Researcher: The target is a universal stress protein from Planctomycetota: MFQILRILYATDFSSYSNQAYFHAVAIAERTGAELVICHVYQPKQGRDSEYWREQLEQIRPNNAAIPIQHVLLEGDPADEIVRYATEANMNMLVIGTHGRSGVDRLMMGSVAERILRDSPCSVLVVKLPKGVSTPIRTQRETATAH

The starting minibinder is: QKLSEAYLFLKTKDGGSFKIRFKEDQSFKEQKRIAKKIKKKAKKALKKSDGDEKILLEVLLEFIDDIEEELDELEKQ

Modelled complex:
């Protein structure tokens, strides 16, 4: 029987990643799954792991009944997400496509494409234009309130 | 005045695939047709599904409804 017990939501803190967050929360609420919230840190980005951990810890669903875990990973985003999903027995991945850079083009981001190819489980990829119904500010304000 | 590059892709472990991708030069009519096609495919899969696959497809259908609603709002402008 297909069951969703653990959902991995990966954020790069872009608007596209945060749009995907709402769907991850909705799935977790309806299945009772644990929501694992992760970020893949790359040391050469100019911010240290403590900074990213602090940003990550602010992401919390309004529904406190959803079991959550925050996980900071280090390395190549696609490789680390696939590795963690395999080793931690994730049943589903939820990711946004294309980060904050010039990847707003019509092509799927290379990270999302690699995850779709190599994922051990079901994958939901979400990208919506700015101004469509999933406001990032609402999620950050909610996360900050904790 | 159109949804520029809205993208939704769901790939299930059992091989189901549901993709909505809009291009900037598509009319609202074309974008609505794409959404309806994928909605119909998802509804057909929902009838065969059970357990958490059913929940996943229900969430997908709600997301497609949100896209259709946004297309309608933008068309009114």
């Amino acid at each position: 029987m297909f069951q969703i017990l653990r959902i991995l939501y990966a954020t790069d803190f872009s608007s596209y990643s945060n749009q995907a967050y709402f769907h991850a929360v909705a799935i977790a609420e309806r299945t009772g799954a644990e929501l694992v919230i992760c970020h893949v840190y790359q040391p050469k980005q100019g911010r240290d792991s403590e900074y990213w951990r602090e940003q990550l810890e602010q992401i919390r669903p309004n529904n406190a009944a959803i079991p959550i875990q925050h996980v900071l990973l280090e390395g190549d985003p696609a490789d680390e997400i696939v590795r963690y999903a395999t080793e931690a027995n994730m049943n589903m991945l939820v990711i946004g496509t294309h980060g904050r850079s010039g990847v707003d083009r019509l092509m799927m981001g290379s990270v999302a494409e690699r995850i779709l190819r190599d994922s051990p489980c079901s994958v939901l990829v979400v990208k919506l234009p700015k101004g469509v119904s999933t406001p990032i500010r609402t999620q950050r304000e909610t996360a900050t309130a904790h | 005045q159109k949804l520029s590059e809205a993208y939704l892709f769901l790939k299930t472990k059992d091989g189901g695939s549901f993709k909505i991708r809009f291009k900037e030069d598509q009319s609202f009519k074309e974008q609505k047709r794409i959404a309806k096609k994928i909605k119909k495919k998802a509804k057909k899969a929902l009838k065969k599904s059970d357990g958490d696959e059913k929940i996943l497809l229900e969430v997908l259908l709600e997301f497609i409804d949100d896209i259709e609603e946004e297309l309608d709002e933008l068309e009114k402008q």

Where do they meet?

Modeller: The binder's first strand pairs with target V123 to K127, while its second helix lies against target F2, H23, I27, R30 and M92. Every structure and binding effect here is computed, not measured.

Researcher: Should I prioritize S4→F?

Modeller: No particular reason; predicted binding is about unchanged. The loop serine only grazes target P129, whereas phenylalanine rests against L128 and P129. But the pose shifts and strand hydrogen bonds to target V123 and S122 disappear, perhaps cancelling any gain.

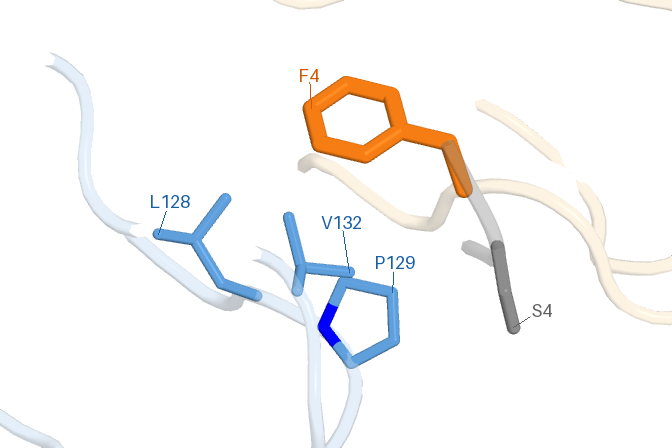
S4→F near target L128, P129 and V132, with the old side chain gray, the new orange and target residues blue. Here and below, any dashes link polar atoms that lie close in one sampled model; only those that persist from model to model count as bonds in the text.

Researcher: Is binding diminished with A6→W and D50→W?

Modeller: No, it is predicted to hold. W6 adds target L128 to alanine's P129 contact, and W50 reaches target M1, while binder E5 loses its salt bridge to target K127. The parent, our best design so far, stays.

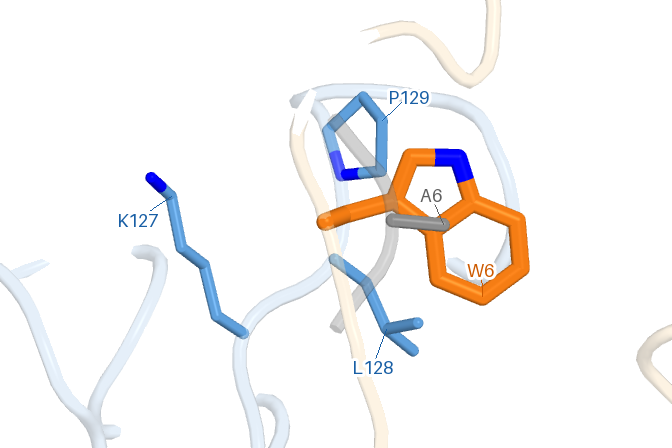
A6→W beside target K127, L128 and P129.

Researcher: Evaluate L3→I.

Modeller: No discernible effect on predicted affinity. Although the pose moves, either hydrophobic side chain reaches target P129 and V132 from this loop.

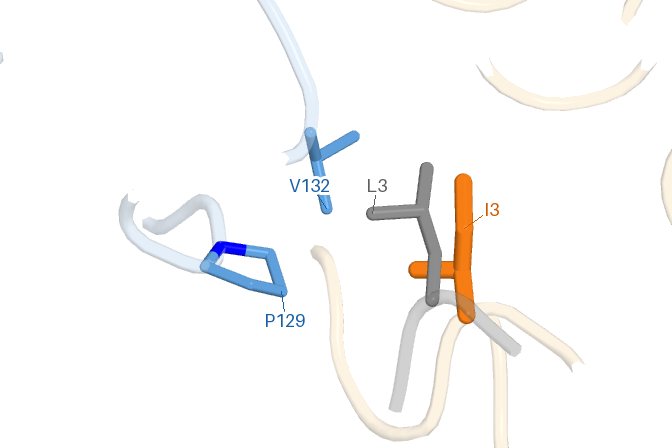
L3→I beside target P129 and V132.

Researcher: Should I prioritize L10→I, K11→V, E62→Y and E70→L together?

Modeller: No; predicted binding falls. The parent's contacts with target L124, V123, R30 and V132 are at stake, but the mutant has no reliable placement, so the cause is unclear.

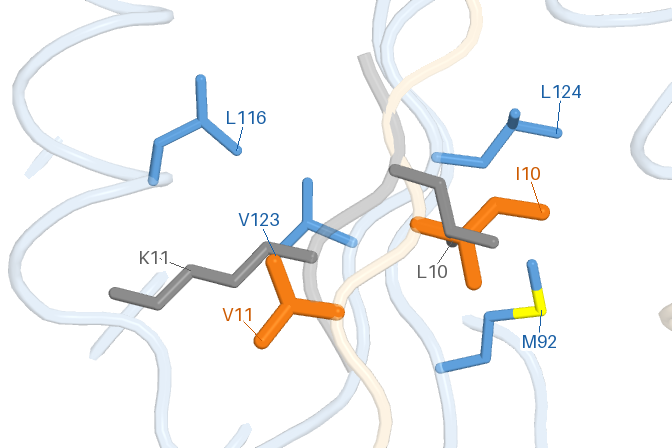
L10→I and K11→V with target M92, L116, V123 and L124.

Researcher: Does F9→I diminish binding?

Modeller: No, predicted binding is enhanced, and this becomes the parent. Both residues touch target L116 and pair with the V125 backbone, and binder E5's bridge to target K127 is lost, so contacts don't explain the gain. Isoleucine's branched shape may suit this strand position.

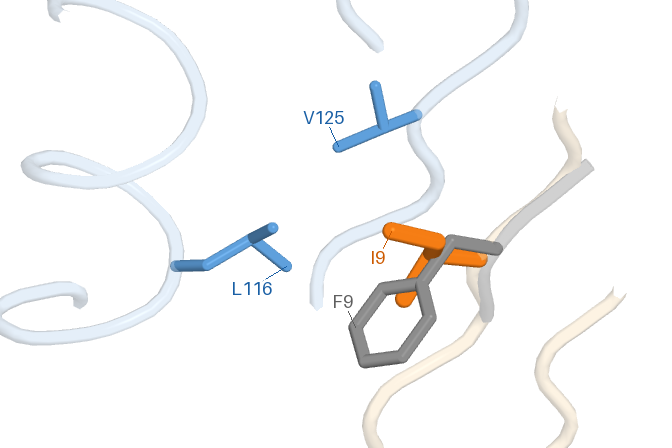
F9→I beside target L116 and V125.

Researcher: Evaluate I9→T, E62→Q, F63→W and E70→D.

Modeller: Predicted affinity drops sharply, and the binder's position becomes uncertain. Threonine is more polar beside target L116, glutamine cannot form a salt bridge with target R30, and tryptophan needs more room by target H23. Any might contribute; position 70 had little contact to lose.

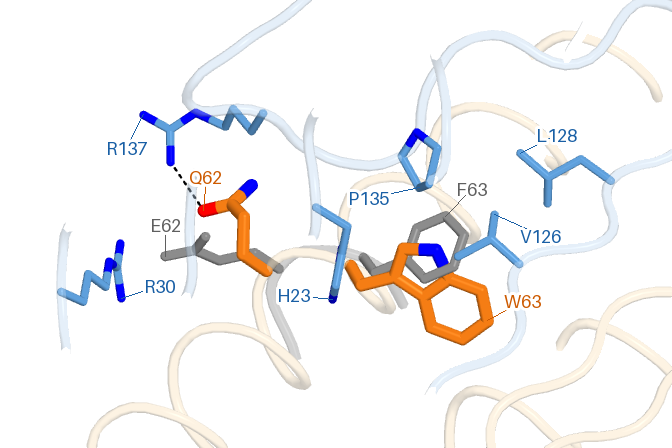
F63→W and E62→Q among target H23, R30, V126, L128 and R137.

Researcher: Is K11→I worth prioritizing?

Modeller: Not especially; modelled binding is about the same. A hydrogen bond to target L116's backbone becomes a hydrophobic contact with that residue. Pairing with target V123 survives, and may matter more than the side chain.

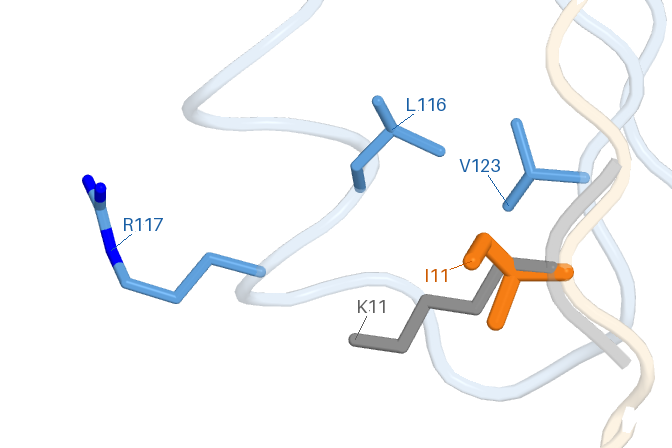
K11→I near target L116, R117 and V123.

Researcher: Is binding diminished with L10→I alone?

Modeller: Yes, in the prediction. Leucine lies against target L124, whereas isoleucine merely brushes S122. The pose shifts, and binder Y7 loses its backbone bond to target K127. Branching next to the backbone seems to fit poorly here.

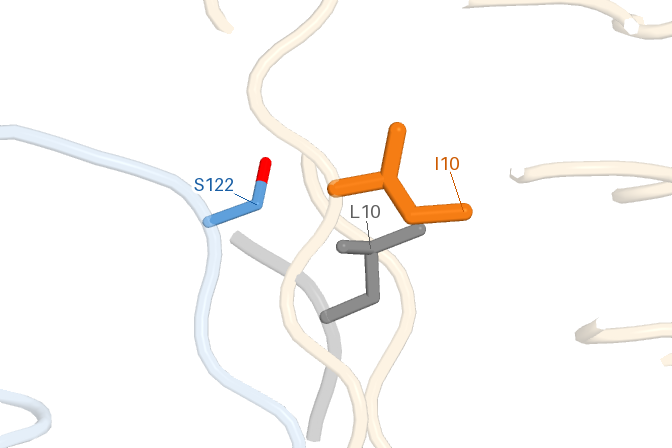
L10→I near target S122, with the old binder laid onto the new pose.

Researcher: Evaluate Y7→W with E62→S.

Modeller: Predicted affinity decreases. Tryptophan keeps the backbone bond to target K127 but loses tyrosine's hydrogen bond to T97 and contact with V125. Serine, short and neutral, gives up the salt bridge to target R30. Either loss could be responsible.

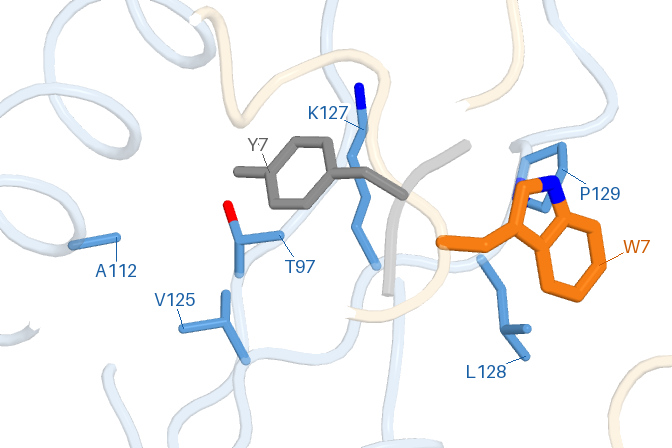
Y7→W near target T97, V125 and K127.

Researcher: Should I prioritize I9→V with V59→A?

Modeller: No; computed binding falls. V9 keeps the contacts with target L116 and V125, while A59 retains target I27 but no longer reaches R30. Both side chains shrink, which may loosen the fit.

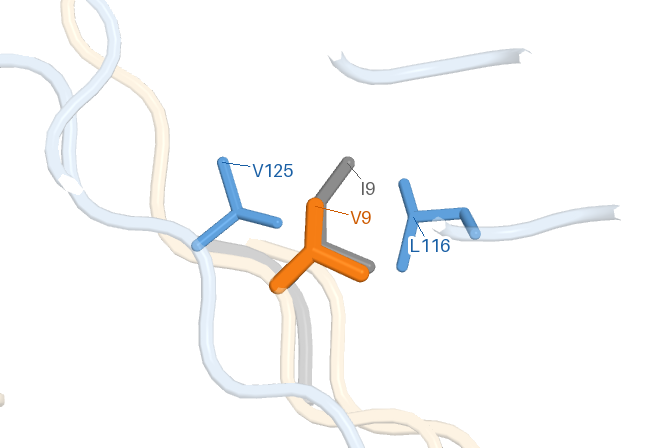
I9→V beside target L116 and V125.

Researcher: Do Y7→H, I9→L, D52→I and L56→Y diminish binding?

Modeller: Yes, greatly, in the model, and the pose shifts. I52 loses aspartate's hydrogen bond to the target I4 backbone, Y56 exchanges target F2 for I27, and H7 loses target T97 and V125. L9 keeps its partners. The blame can't be assigned to one change.

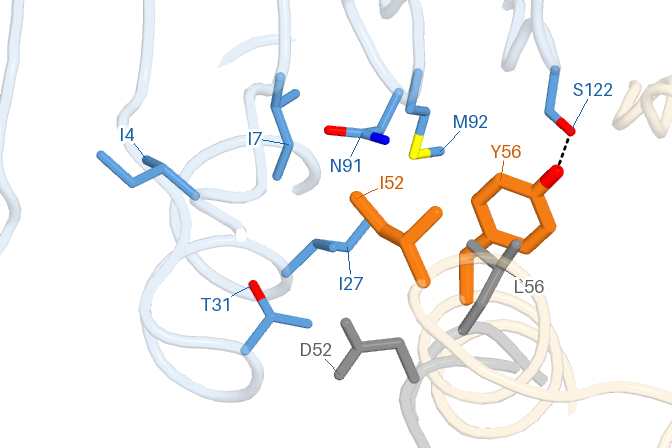
D52→I and L56→Y among target I4, I7, I27, T31, N91 and M92.

Researcher: Evaluate E5→D with I55→V.

Modeller: Predicted affinity is about unchanged. The shorter aspartate gives up a salt bridge to target R105, while valine still meets target R30 and T31.

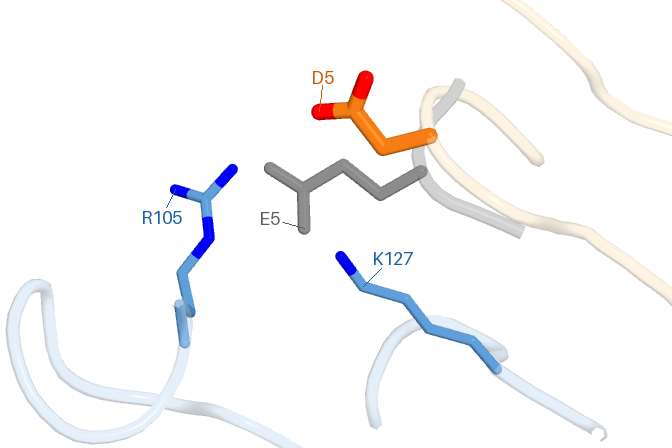
E5→D near target R105 and K127.

Researcher: Should I prioritize K13→Y with D25→E?

Modeller: No particular reason; expected binding stays level. Tyrosine loses lysine's hydrogen bond to target P120 but keeps the backbone bond to S122. Neither acid at position 25 steadily touches the target.

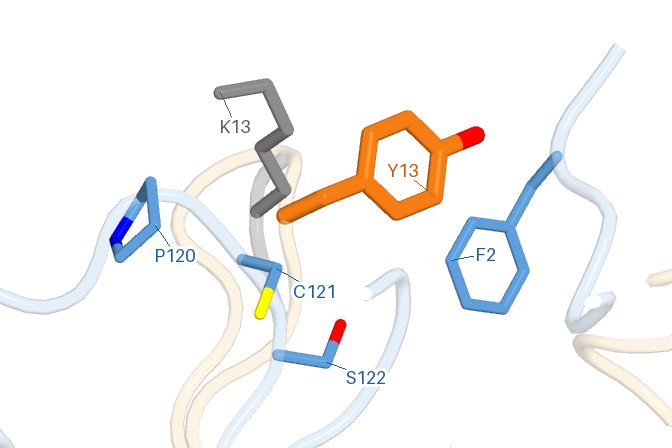
K13→Y near target F2, P120, C121 and S122.

Researcher: Is binding diminished with L3→R and A6→L?

Modeller: Yes, predicted binding is weaker. Both positions leave target P129, R3 for L106 and L6 for M108, and binder Y7 loses side-chain contact with target V125 and K127. This end of the strand seems displaced.

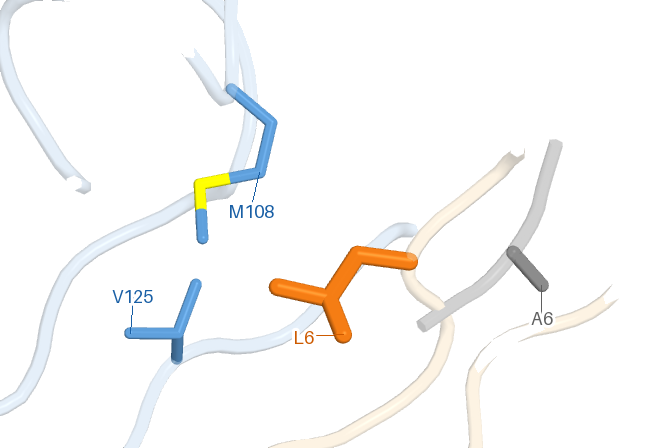
A6→L near target M108 and V125, with the old binder laid onto the new pose.

Researcher: Evaluate A6→L, K23→E, V59→E and D66→S.

Modeller: Predicted affinity increases greatly, making this the parent. E59 keeps valine's contact with target I27 and adds a hydrogen bond to H23 and a salt bridge to R140, so an acid plausibly suits this basic patch. S66 trades a salt bridge with target R137 for a bond to its backbone. L6 now rests on target P129, and E23 makes no lasting contact. The credit belongs to the set.

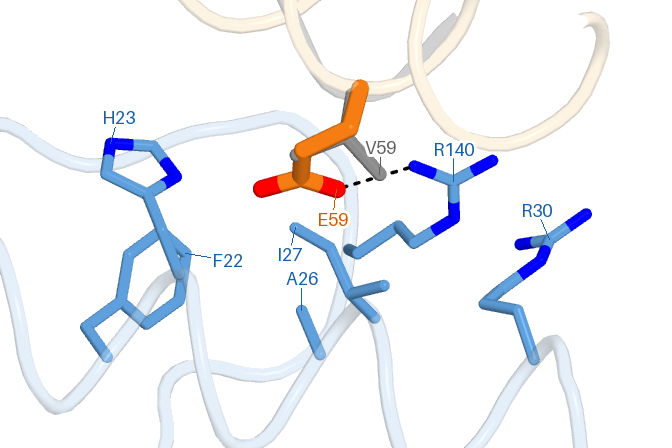
V59→E among target H23, I27, R30 and R140.

Researcher: Should I prioritize Y7→G with E53→L?

Modeller: Yes; predicted binding rises, and both are carried forward. Glycine sheds tyrosine's side-chain contacts but keeps the backbone bond to target K127, and binder I9 now reaches target M108, perhaps through the freed space. L53 meets target F2, as glutamate did, with a more hydrophobic surface. Either change could supply the gain.

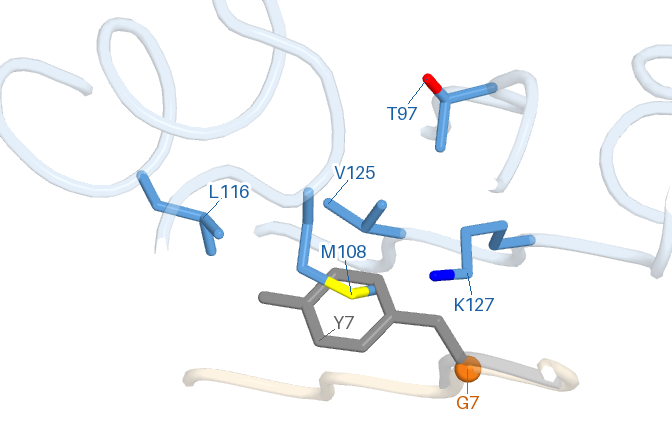
Y7→G near target T97, M108, V125 and K127.

Researcher: Does E5→D diminish binding in this parent?

Modeller: Yes, predicted binding falls steeply. Glutamate now hydrogen-bonds to target S101; aspartate, perhaps too short to do so, touches P129 instead. The same change was tolerated alongside I55→V in an earlier parent, so its cost appears to depend on context.

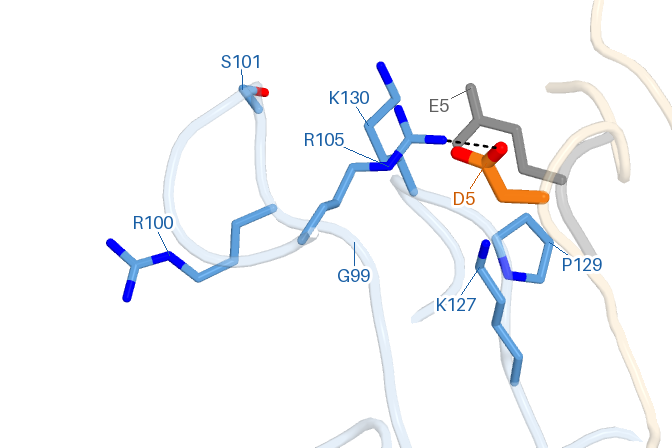
E5→D near target S101, R105, K127 and P129.

Researcher: Evaluate S4→A with K13→H.

Modeller: No discernible effect on predicted affinity. Position 4 still only skims target P129. H13 keeps the backbone bond to target S122 and gains contact with F2, while binder L53 loses it.

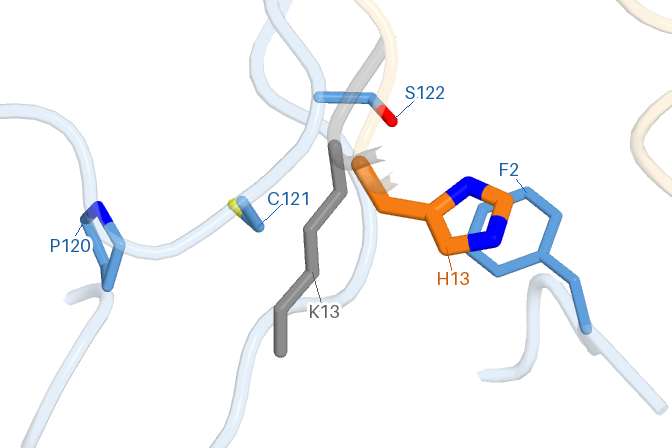
K13→H near target F2, P120, C121 and S122.

Researcher: Which design is best overall?

Modeller: The one carrying A6→L, Y7→G, F9→I, K23→E, E53→L, V59→E and D66→S. It has a confidently modelled interface and is predicted to bind far better than the start: QKLSELGLILKTKDGGSFKIRFEEDQSFKEQKRIAKKIKKKAKKALKKSDGDLKILLEELLEFIDSIEEELDELEKQ

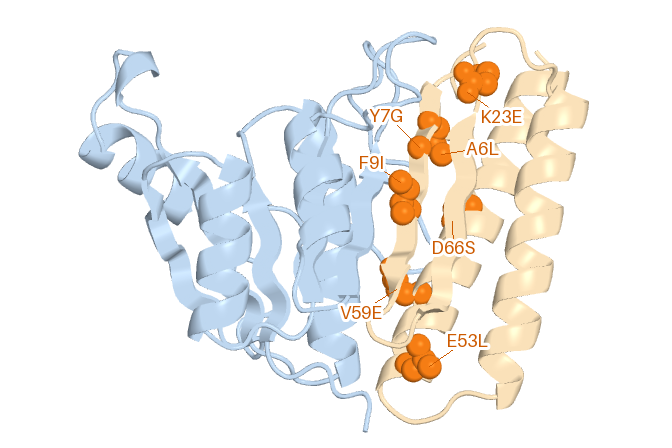
The final complex, with the target pale blue, the binder pale orange and side chains that differ from the start as orange spheres.

Researcher: What does this target want from a binder?

Modeller: The predictions favor a strand whose positions 7, 9 and 11 pair with the backbone of target K127, V125 and V123. Isoleucine suits position 9, against target L116 and M108, and leucine suits 10, against L124. Position 7 can do without a side chain, while 5 needs glutamate in the final setting, where it reaches target S101.

On the helix, they favor hydrophobic residues at 53 and 56 against target F2, D52 bonded to target I4's backbone, and F63 by target H23 and V126. Glutamates at 59 and 62 face target H23, R30 and R140, and S66 meets the R137 backbone. These helix preferences rest on combined changes and contacts, so they are less certain.

Binder positions 4 and 13 and the side chain at 11 look tolerant. The predictions argue against isoleucine at 10, aspartate at 5 in the final design and, more tentatively, removing the charge at 62.